# Mutating an antibody Fv against a bacterial nucleotidyl transferase domain

Our target was a bacterial polymerase nucleotidyl transferase domain-containing protein.

Target sequence: MPVRSLNSSVLNWPDHHQVIDEFKKWAEKYKQVSNIIKIGYFGSYATSSYGVGSDLDVIIILNESDIPFNRRSTRFDLTSISVPADLVIYTEKEWNMMKNSKFHQYIENNAKWIK

Starting Fv, with heavy (H:) and light (L:) chains each numbered sequentially: VH: QVQLQQSDAELVKPGASVKISCKASGYNFLSSRLHWVKQKPEQGLEWIGYIFPKNGRTKYNEKFKGKATLTADKSSSTAYMQLNSLTSEDSAVYFCKMSKPSYWGQGTTLTVSS VL: DIVMTQSQKFMSTSLGNRVSVTCKASQNVKIRFAWFQQKPGQSPKTLIYSIDVRASGVPDRFTGSGSGTDFTLTINNVQSEDLAEYFCQQYNTPPATFGGGTKLEIK

The two are predicted to dock like this:
Amino acid sequence: MPVRSLNSSVLNWPDHHQVIDEFKKWAEKYKQVSNIIKIGYFGSYATSSYGVGSDLDVIIILNESDIPFNRRSTRFDLTSISVPADLVIYTEKEWNMMKNSKFHQYIENNAKWIK
Amino acid sequence: QVQLQQSDAELVKPGASVKISCKASGYNFLSSRLHWVKQKPEQGLEWIGYIFPKNGRTKYNEKFKGKATLTADKSSSTAYMQLNSLTSEDSAVYFCKMSKPSYWGQGTTLTVSS
Amino acid sequence: DIVMTQSQKFMSTSLGNRVSVTCKASQNVKIRFAWFQQKPGQSPKTLIYSIDVRASGVPDRFTGSGSGTDFTLTINNVQSEDLAEYFCQQYNTPPATFGGGTKLEIK
């Protein structure tokens, strides 16, 4: 049961392991999808630095997509996860083109991949 | 296409309350935070807070606690910000926004005039 | 609160030139850093998030760079439609805070 987050961080936060378990359960339906190359999470949940207002940050790498970048997340329903979930989705080509970005380096150093 | 459509400009008297709406379409309203931002001329932008519409969870900039109340209606995909005890310092343009993907509403101008 | 400082309030340039807008954070904001563009009479538009990732639909002549506390937005081959105010933002530590803005004029 969610609790209003007004300023009391302990009482208002789902257990970290619960959120990760919810994510892993959610991801099970996608492990067999061949167009999905990688599924992972990053940010505070991946580095154990979660705090007040932490989102679950999700990254997905696809083989290819005909869907524009800004509409890709609408194909995924993350409502089974008890915290806000931010989803960023790249094709493998796009991800490779970003190799030198700070974001790419951050993901390579910090993300936890479950596929 | 993602759209955030805000309610019309408001002209109100000091001490009143106002409720600004932000209707989302073309996006997963329930799974994303919806943020509110205040912009005053010459004073820039201030983050007010966010709401997570799925369960109504909010987080506020401490400066706006007691001033702003954020709510959402899941069935209409509409978020609301109520501003209480209005003063001239509340006169501003207020934006709703989403971060991923990044979209901003068109803004709602609030004028508090005695 | 983390203070975001844009030391240049105004910048002027010519079409085709390269211009750089800078922003300094009062403490490390990691990768939780963004740039916004606001044209006269319009709402802000996100240009860059996570320091150097362009938002959808943003031309590749806009690039972000920097780390930790020092950040730069570079606009290559400036176009007339780039007349706008540019704001930085950190969203690493609540409350999220914005820089004071830099107005770019095209002469």
């Amino acid at each position: 049961m969610p609790v209003r987050s007004l300023n009391s961080s302990v009482l208002n936060w789902p257990d970290h392991h619960q959120v990760i378990d919810e994510f892993k359960k959610w991801a099970e339906k996608y492990k067999q999808v061949s167009n999905i190359i990688k599924i992972g999470y990053f940010g505070s949940y991946a580095t154990s630095s979660y705090g007040v207002g932490s989102d679950l940050d999700v990254i997905i790498i696809l083989n290819e997509s005909d869907i524009p970048f800004n509409r890709r997340s609408t194909r995924f329903d993350l409502t089974s996860i008890s915290v806000p979930a931010d989803l960023v989705i790249y094709t493998e080509k796009e991800w490779n083109m970003m190799k030198n970005s700070k974001f790419h380096q951050y993901i390579e150093n910090n993300a936890k991949w479950i596929k | 296409q993602v759209q955030l459509q805000q309610s019309d400009a408001e002209l109100v008297k000091p001490g009143a309350s106002v409720k600004i709406s932000c209707k989302a379409s073309g996006y997963n309203f329930l799974s994303s935070r919806l943020h509110w931002v205040k912009q005053k001329p010459e004073q820039g932008l201030e983050w007010i807070g966010y709401i997570f519409p799925k369960n109504g969870r909010t987080k506020y900039n401490e400066k706006f606690k007691g001033k702003a109340t954020l709510t959402a209606d899941k069935s209409s995909s509409t978020a609301y910000m109520q501003l209480n005890s209005l003063t001239s310092e509340d006169s501003a343009v207020y934006f709703c926004k989403m971060s991923k993907p990044s979209y901003w509403g068109q803004g709602t101008t609030l004028t508090v005039s005695s | 609160d983390i203070v975001m400082t844009q030391s240049q309030k105004f910048m002027s340039t010519s079409l085709g030139n390269r211009v750089s807008v800078t922003c300094k954070a009062s403490q490390n904001v990691k990768i939780r850093f963004a740039w916004f563009q606001q044209k006269p009479g319009q709402s802000p538009k996100t240009l860059i998030y996570s320091i150097d990732v362009r938002a959808s639909g943003v031309p590749d002549r806009f690039t972000g760079s920097g780390s930790g506390t020092d950040f730069t937005l570079t606009i290559n081959n400036v176009q007339s439609e780039d007349l706008a105010e540019y704001f930085c933002q950190q969203y690493n530590t609540p409350p999220a805070t914005f820089g004071g803005g830099t107005k770019l004029e095209i002469k």

Everything said here about binding is a prediction drawn from modeled structures, with neither structures nor outcomes measured.

## Trial 1: H:Y103->L / L:S50->L

H:Y103->L / L:S50->L was predicted to bind worse than the template, meaning the best design so far, which here was the starting Fv. Residues without a prefix belong to the target. H:Y103, in CDR-H3, had grazed N70, while L:S50, in CDR-L2, had rested against F103. With both leucines in place, the complex could not be modeled reliably. Leucine beside a phenylalanine sounds reasonable, but it needs more room than serine, so crowding was one possibility. We could not single out either mutation, and the template stayed.

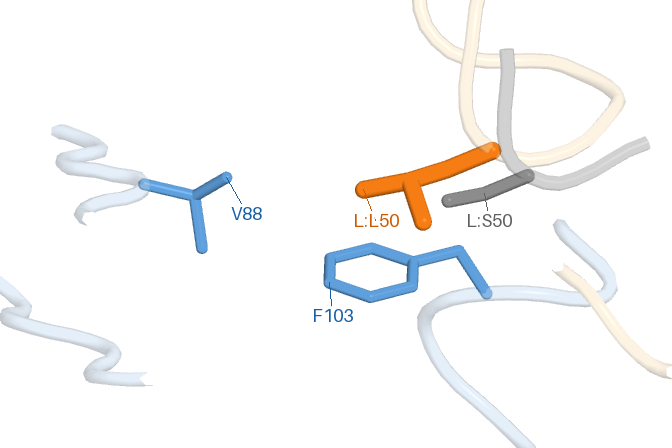
L:S50->L near target V88 and F103, with the old side chain gray, the new one orange and target residues blue, as in all close-ups. The close-ups each come from a single predicted structure, whose polar contacts are dashed; the discussion ignores those that don't recur across predictions.

## Trial 2: H:G56->Q / H:T58->E

With H:G56->Q / H:T58->E, predicted binding was about the same. Neither CDR-H2 residue had made steady contact with the target. The new glutamine made none either, and the glutamate only brushed S9. Elsewhere, the salt bridge between H:K100 and target D57 disappeared without an evident net cost. These polar side chains apparently found little to do at the rim, and we left them behind.

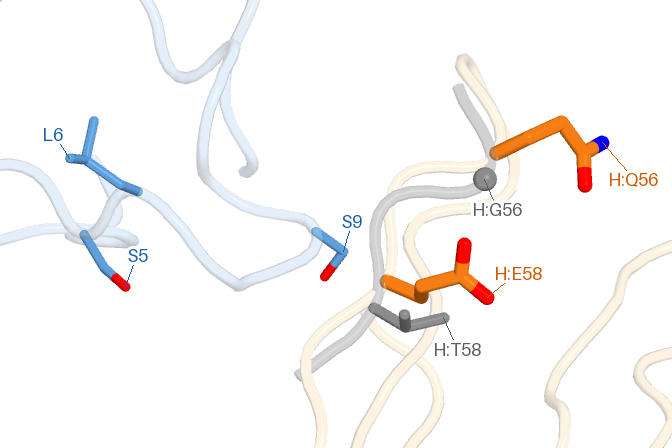
H:G56->Q / H:T58->E with target S5, L6 and S9.

## Trial 3: H:Y103->H / L:I31->W

The pair H:Y103->H / L:I31->W gave a design predicted to bind worse. L:I31, in CDR-L1, had sat against the aromatic target residues F103 and Y106, and H:Y103 had its faint contact with N70. Once again, no trustworthy arrangement of the complex emerged. Tryptophan may have been too large for a spot that suited isoleucine. But notice that this trial, like the first, removed H:Y103, so the tyrosine could have mattered more than its contact suggested.

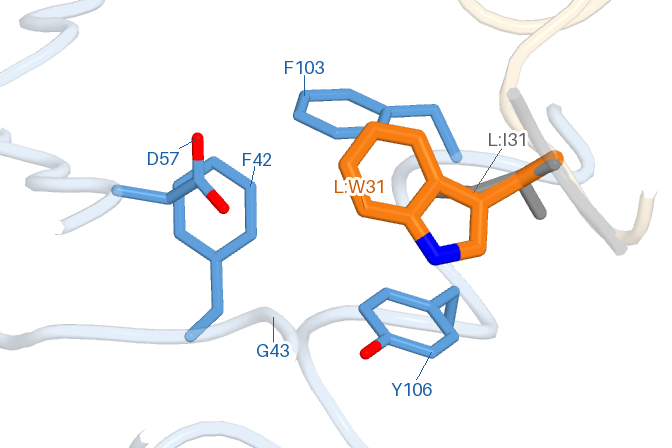
L:I31->W among target F42, G43, D57, F103 and Y106.

## Trial 4: H:S32->K

H:S32->K left predicted binding essentially unchanged. The serine in CDR-H1 had no lasting contact, and the longer lysine just reached target A85, D86 and L87. Nearby, H:N28 gained a hydrogen bond to D77. You might expect a lysine near an aspartate to help, but no salt bridge with D86 appeared. Proximity alone seemed insufficient, and the serine stayed.

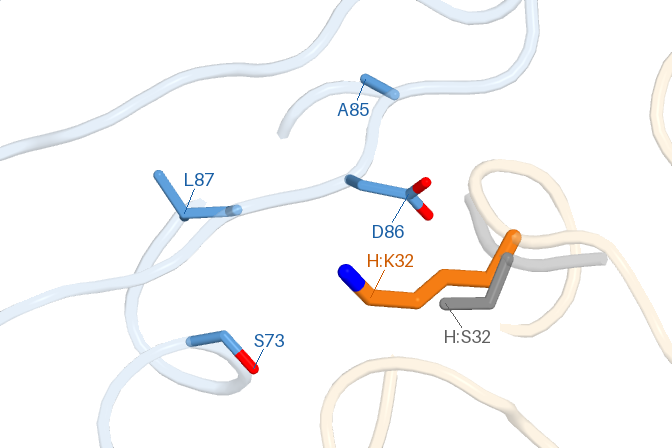
H:S32->K beside target S73, A85, D86 and L87.

## Trial 5: H:F52->Y / L:D52->Y

Next came H:F52->Y / L:D52->Y, which was predicted to bind far worse. H:F52, in CDR-H2, had lain against the nonpolar target residues V83 and P84. L:D52, in CDR-L2, had contacted S101 and K102 and hydrogen-bonded to the K102 backbone. The mutant's position on the target was too uncertain to interpret. The heavy-chain mutation may have pushed a hydroxyl into a greasy contact, while the light-chain mutation traded a compact carboxylate for a bulky ring. Either could have done the damage.

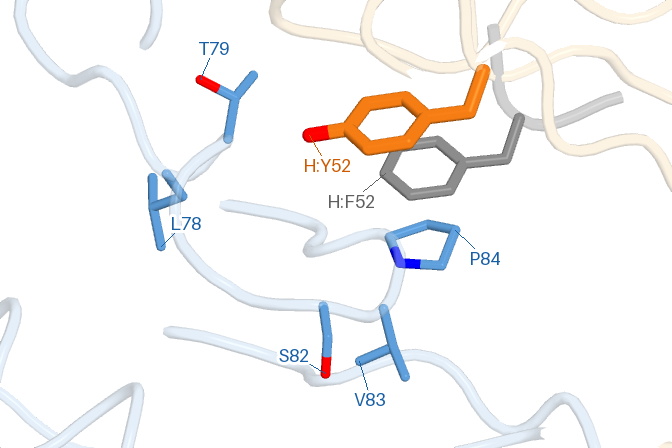
H:F52->Y with target L78, T79, S82, V83 and P84.

## Trial 6: L:K30->E / L:Y49->S

L:K30->E / L:Y49->S was predicted to bind better and became the template. Position L:30, in CDR-L1, had no steady contact as either lysine or glutamate. The framework residue L:Y49 had skimmed target F69, V88 and Y90, and serine gave up even that.

So the direct contacts did not explain the gain. Removing the ring may have let neighboring loops settle, or reversing the charge may have helped at a distance. Both mutations went forward, with the credit undivided.

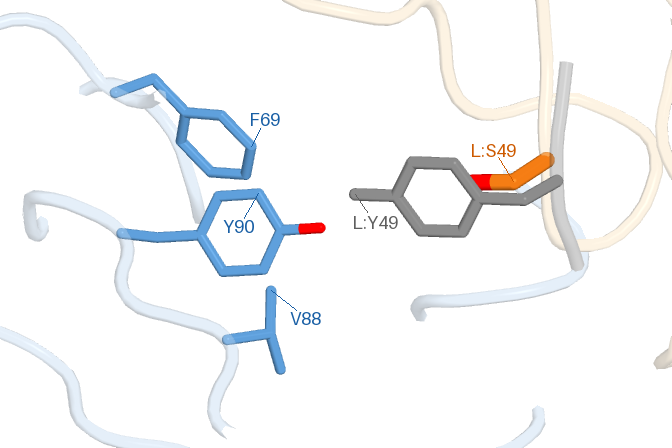
L:Y49->S near target F69, V88 and Y90.

## Trial 7: H:R33->S

The single mutation H:R33->S was also predicted to bind better, and we carried it forward. This CDR-H1 arginine had looked valuable: it formed a salt bridge with target D55, hydrogen-bonded to the G53 backbone and lay against P84. Serine kept only the P84 contact.

Now consider the neighbors. H:Y50 picked up a hydrogen bond to the G53 backbone, H:F52 reached W13, and H:S31 exchanged its hydrogen bond to the T79 backbone for close contact with that residue. H:P101 and H:Y103 lost contact with N70. A plausible reading is that the small side chain let the heavy chain sit more comfortably, and that the salt bridge had not repaid the cost of fitting and desolvating an arginine.

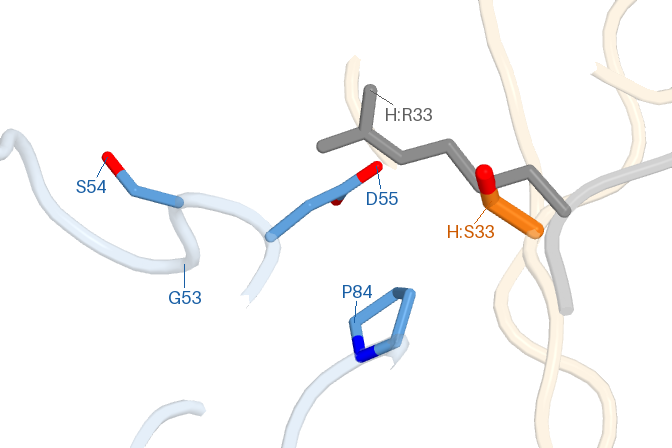
H:R33->S with target G53, S54, D55 and P84.

## Trial 8: L:R32->L

Predicted binding got worse with L:R32->L. In this template, the CDR-L1 arginine lay against target G43, and in the starting design it had formed a salt bridge with D57. Leucine held no steady contact at all. In addition, L:I31 lost its contact with K102, and L:D52 lost a hydrogen bond to the F103 backbone. This site probably needed arginine's reach, and perhaps its charge, so we kept it.

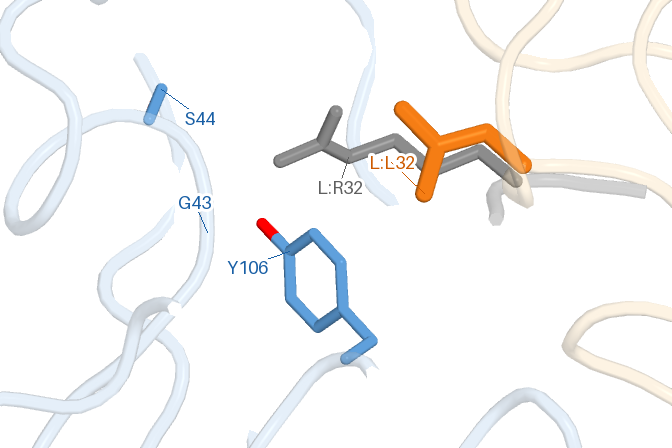
L:R32->L near target G43, S44 and Y106.

## Trial 9: H:K100->R / H:S102->L

In CDR-H3, H:K100->R / H:S102->L was predicted to bind better, giving us a new template. Arginine lay against target D86 and V88, just as lysine had. Position H:102 made no steady contact before or after. With the same partners on both sides of the comparison, the reason was not apparent. The broader guanidinium group may have suited this partly acidic surface, or leucine may have steadied the loop, but the two were never tested separately.

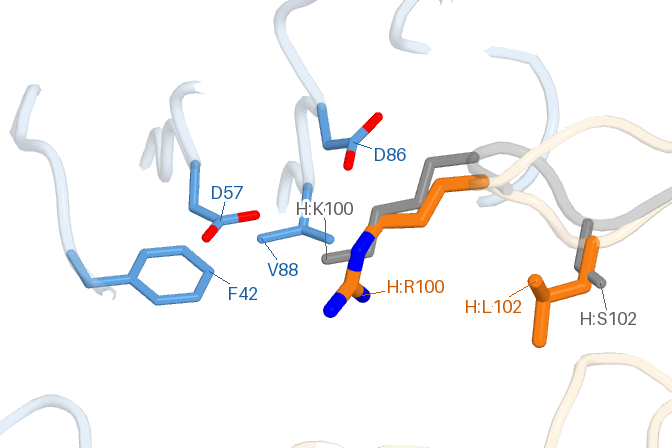
H:K100->R / H:S102->L with target F42, D57, D86 and V88.

## Trial 10: H:F52->N / L:D52->Y

The design carrying H:F52->N / L:D52->Y was predicted to bind far worse. By now H:F52 was nestled against target W13, S82, V83 and P84, whereas asparagine managed only a glancing contact with T79. L:Y52 lay against K102 and F103 but lacked the aspartate's hydrogen bond to the K102 backbone.

The whole binder shifted. H:S31 lost its contacts with L78 and T79 and its backbone pairing with A85. New contacts, including H:L30 with T79, H:S31 with D77 and H:Y50 with P84, did not compensate. Losing a hydrophobic anchor would explain this, but trial 5 also contained L:D52->Y, so that mutation could account for both large drops.

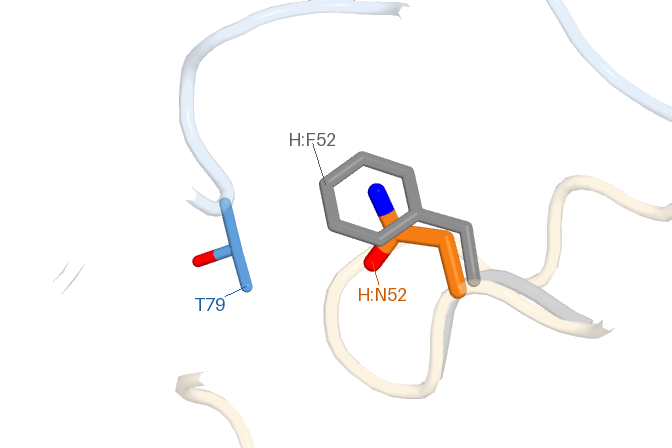
H:F52->N near target T79, with the old binder laid onto the new pose.

## Trial 11: H:R57->L

H:R57->L made no appreciable difference to predicted binding. The CDR-H2 arginine had contacted target N12 and W13 and donated a hydrogen bond to the N12 backbone. Leucine gave up that bond, kept W13 and added L11. Nonpolar contact seemed to offset the lost polar one, suggesting that this position did not depend on charge. The template retained arginine.

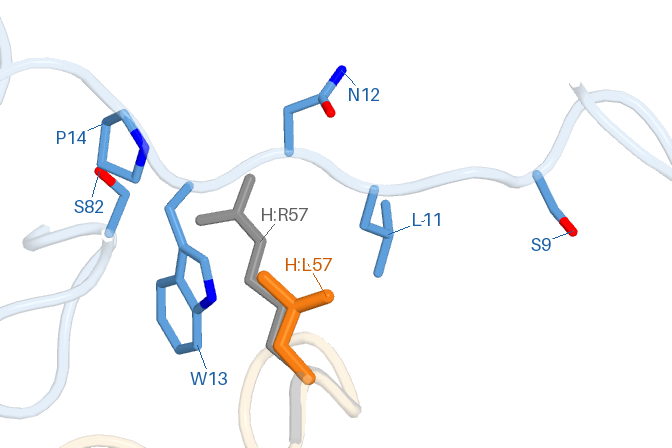
H:R57->L with target S9, L11, N12, W13, P14 and S82.

## Trial 12: H:S33->R

H:S33->R, which restored the starting residue, was predicted to bind worse. Where serine had touched only target P84, arginine recovered its D55 salt bridge and its hydrogen bond to the G53 backbone. Meanwhile, H:K54 lost its packing against T79, and H:K59 lost a hydrogen bond to the V52 backbone. Serine had now been favored in two backgrounds, and it stayed. The arginine apparently made its own contacts at its neighbors' expense.

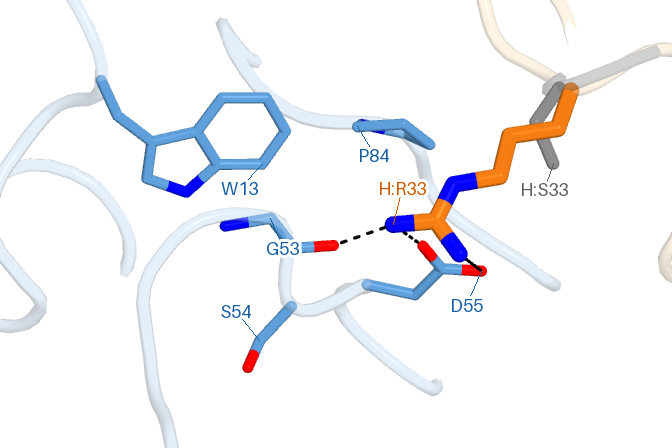
H:S33->R with target W13, G53, S54, D55 and P84.

## Trial 13: H:S32->Y / H:S99->V

For H:S32->Y / H:S99->V, the prediction was worse binding. H:S32 had only brushed target P84 and A85, while tyrosine reached L78 and hydrogen-bonded to the S73 backbone. In CDR-H3, valine turned a faint contact with D55 and D86 into a firmer one with D86. H:Y27 also reached T74, H:S31 bonded to the L78 backbone, and H:R100 gained a salt bridge with D86.

Why did all that not help? H:S31 lost its contact with T79 and its backbone-to-backbone hydrogen bond with A85. The added bulk may have pulled CDR-H1 out of a better alignment, although we could not say which mutation was responsible. Neither was kept.

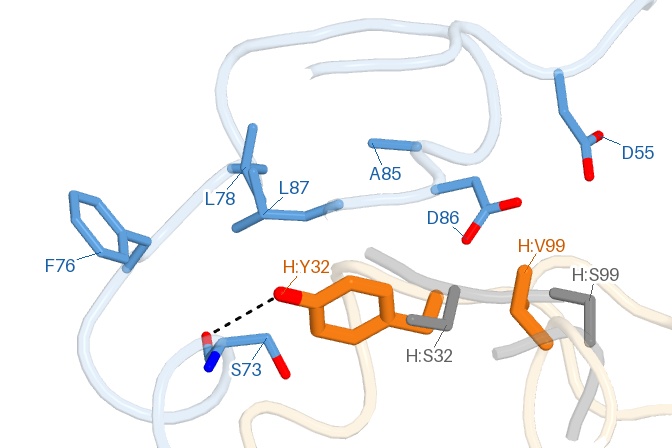
H:S32->Y / H:S99->V among target D55, S73, F76, L78, A85, D86 and L87.

## Trial 14: H:Y50->R / L:S50->I

H:Y50->R / L:S50->I was likewise predicted to bind worse. In CDR-H2, arginine preserved the tyrosine's hydrogen bond to the target G53 backbone and added a salt bridge with D55. Isoleucine touched F103 as serine had, but L:I31 lost contact with K102. Here was another D55 salt bridge without a net gain, and another larger residue at L:50 in a design that fell short. Either desolvation of the charge or crowding beside the target helix could have contributed, and the template stood.

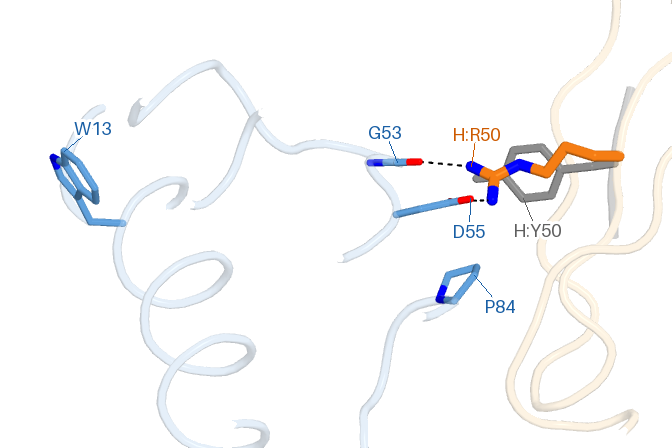
H:Y50->R with target W13, G53, D55 and P84.

## Trial 15: H:N28->H / H:R100->Y

With H:N28->H / H:R100->Y, the Fv was predicted to bind worse. In CDR-H1, histidine exchanged the asparagine's hydrogen bond to target D77 for one to S73, and also touched T74. Tyrosine at H:100 kept D86 and V88, reached S73 and bonded to the L87 backbone. Farther away, H:K59 lost its hydrogen bond to the V52 backbone. Removing a positive charge near D86 may have outweighed the wider contact, though losing the D77 bond was another candidate. We kept neither mutation.

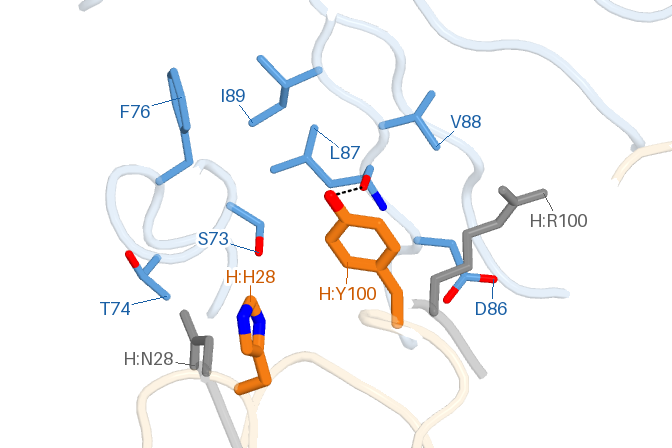
H:N28->H / H:R100->Y with target S73, T74, F76, D86, L87, V88 and I89.

## Trial 16: L:V53->F

On its own, L:V53->F was predicted to bind far worse. The CDR-L2 valine had fitted against target M98 and F103. Phenylalanine kept M98 but left F103, contacting F69 and Y90 instead. Across the interface, H:Y50 lost its hydrogen bond to the G53 backbone. The ring was hydrophobic enough for this patch but probably too large, disturbing the fit as far away as the heavy chain.

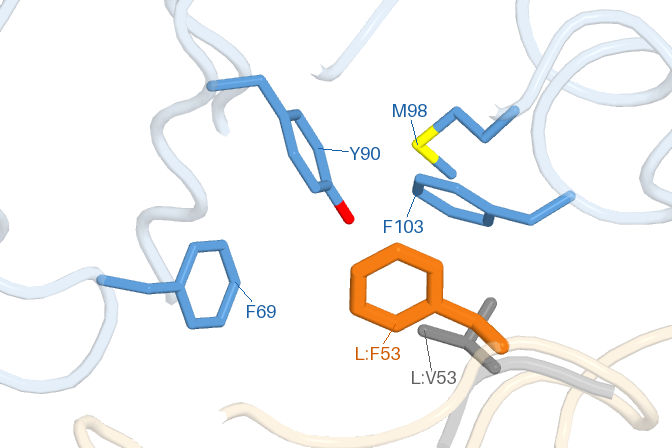
L:V53->F among target F69, Y90, M98 and F103.

## The final design

The best design overall was the template from trial 9, carrying H:R33->S / H:K100->R / H:S102->L / L:K30->E / L:Y49->S. It was predicted to bind far better than the starting Fv, with moderate confidence in the modeled interface.

Final sequence: VH: QVQLQQSDAELVKPGASVKISCKASGYNFLSSSLHWVKQKPEQGLEWIGYIFPKNGRTKYNEKFKGKATLTADKSSSTAYMQLNSLTSEDSAVYFCKMSRPLYWGQGTTLTVSS VL: DIVMTQSQKFMSTSLGNRVSVTCKASQNVEIRFAWFQQKPGQSPKTLISSIDVRASGVPDRFTGSGSGTDFTLTINNVQSEDLAEYFCQQYNTPPATFGGGTKLEIK

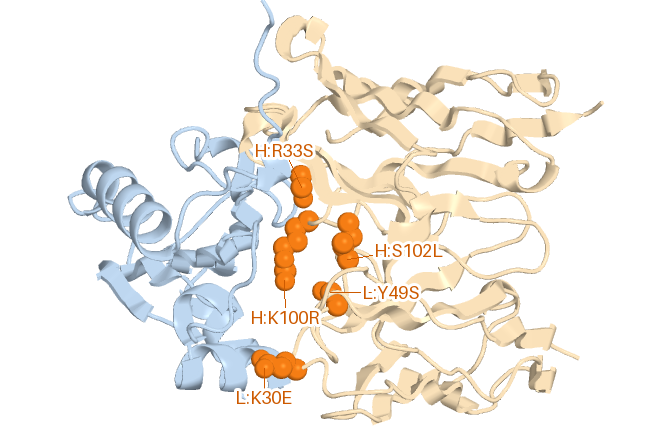
The whole final complex, with the target pale blue, the binder pale orange and side chains that differ from the start as orange spheres.

## What this target wants from a binder

On the heavy chain, the predictions favored a close fit to the target loop around T79 to P84. H:F52 supplied a nonpolar ring against W13, V83 and P84, H:K54 donated hydrogen bonds to the T79 and I81 backbone, and H:S31 paired its backbone with A85. The best-supported choice was small serine over arginine at H:33, with H:Y50 bonding to the G53 backbone. At the rim, H:57 accepted either arginine or leucine.

On the light chain, they favored modest side chains against the helical patch of M98, K102, F103 and Y106: hydrophobic L:I31 and L:V53, small L:S50, and polar L:D52 at the K102 backbone. Long, positive residues suited the acidic strands, with L:R32 at D57 and H:R100 at D86. The evidence for H:F52, H:R100, L:I31, L:S50 and L:D52 came from paired mutations and was less certain, as was the case for L:E30, L:S49, H:L102 and keeping H:Y103 near N70.

Above all, the predictions argued against a large ring at L:53, leucine at L:32 and chasing a salt bridge with D55. Added contacts repeatedly failed to improve predicted binding when neighboring residues lost their own.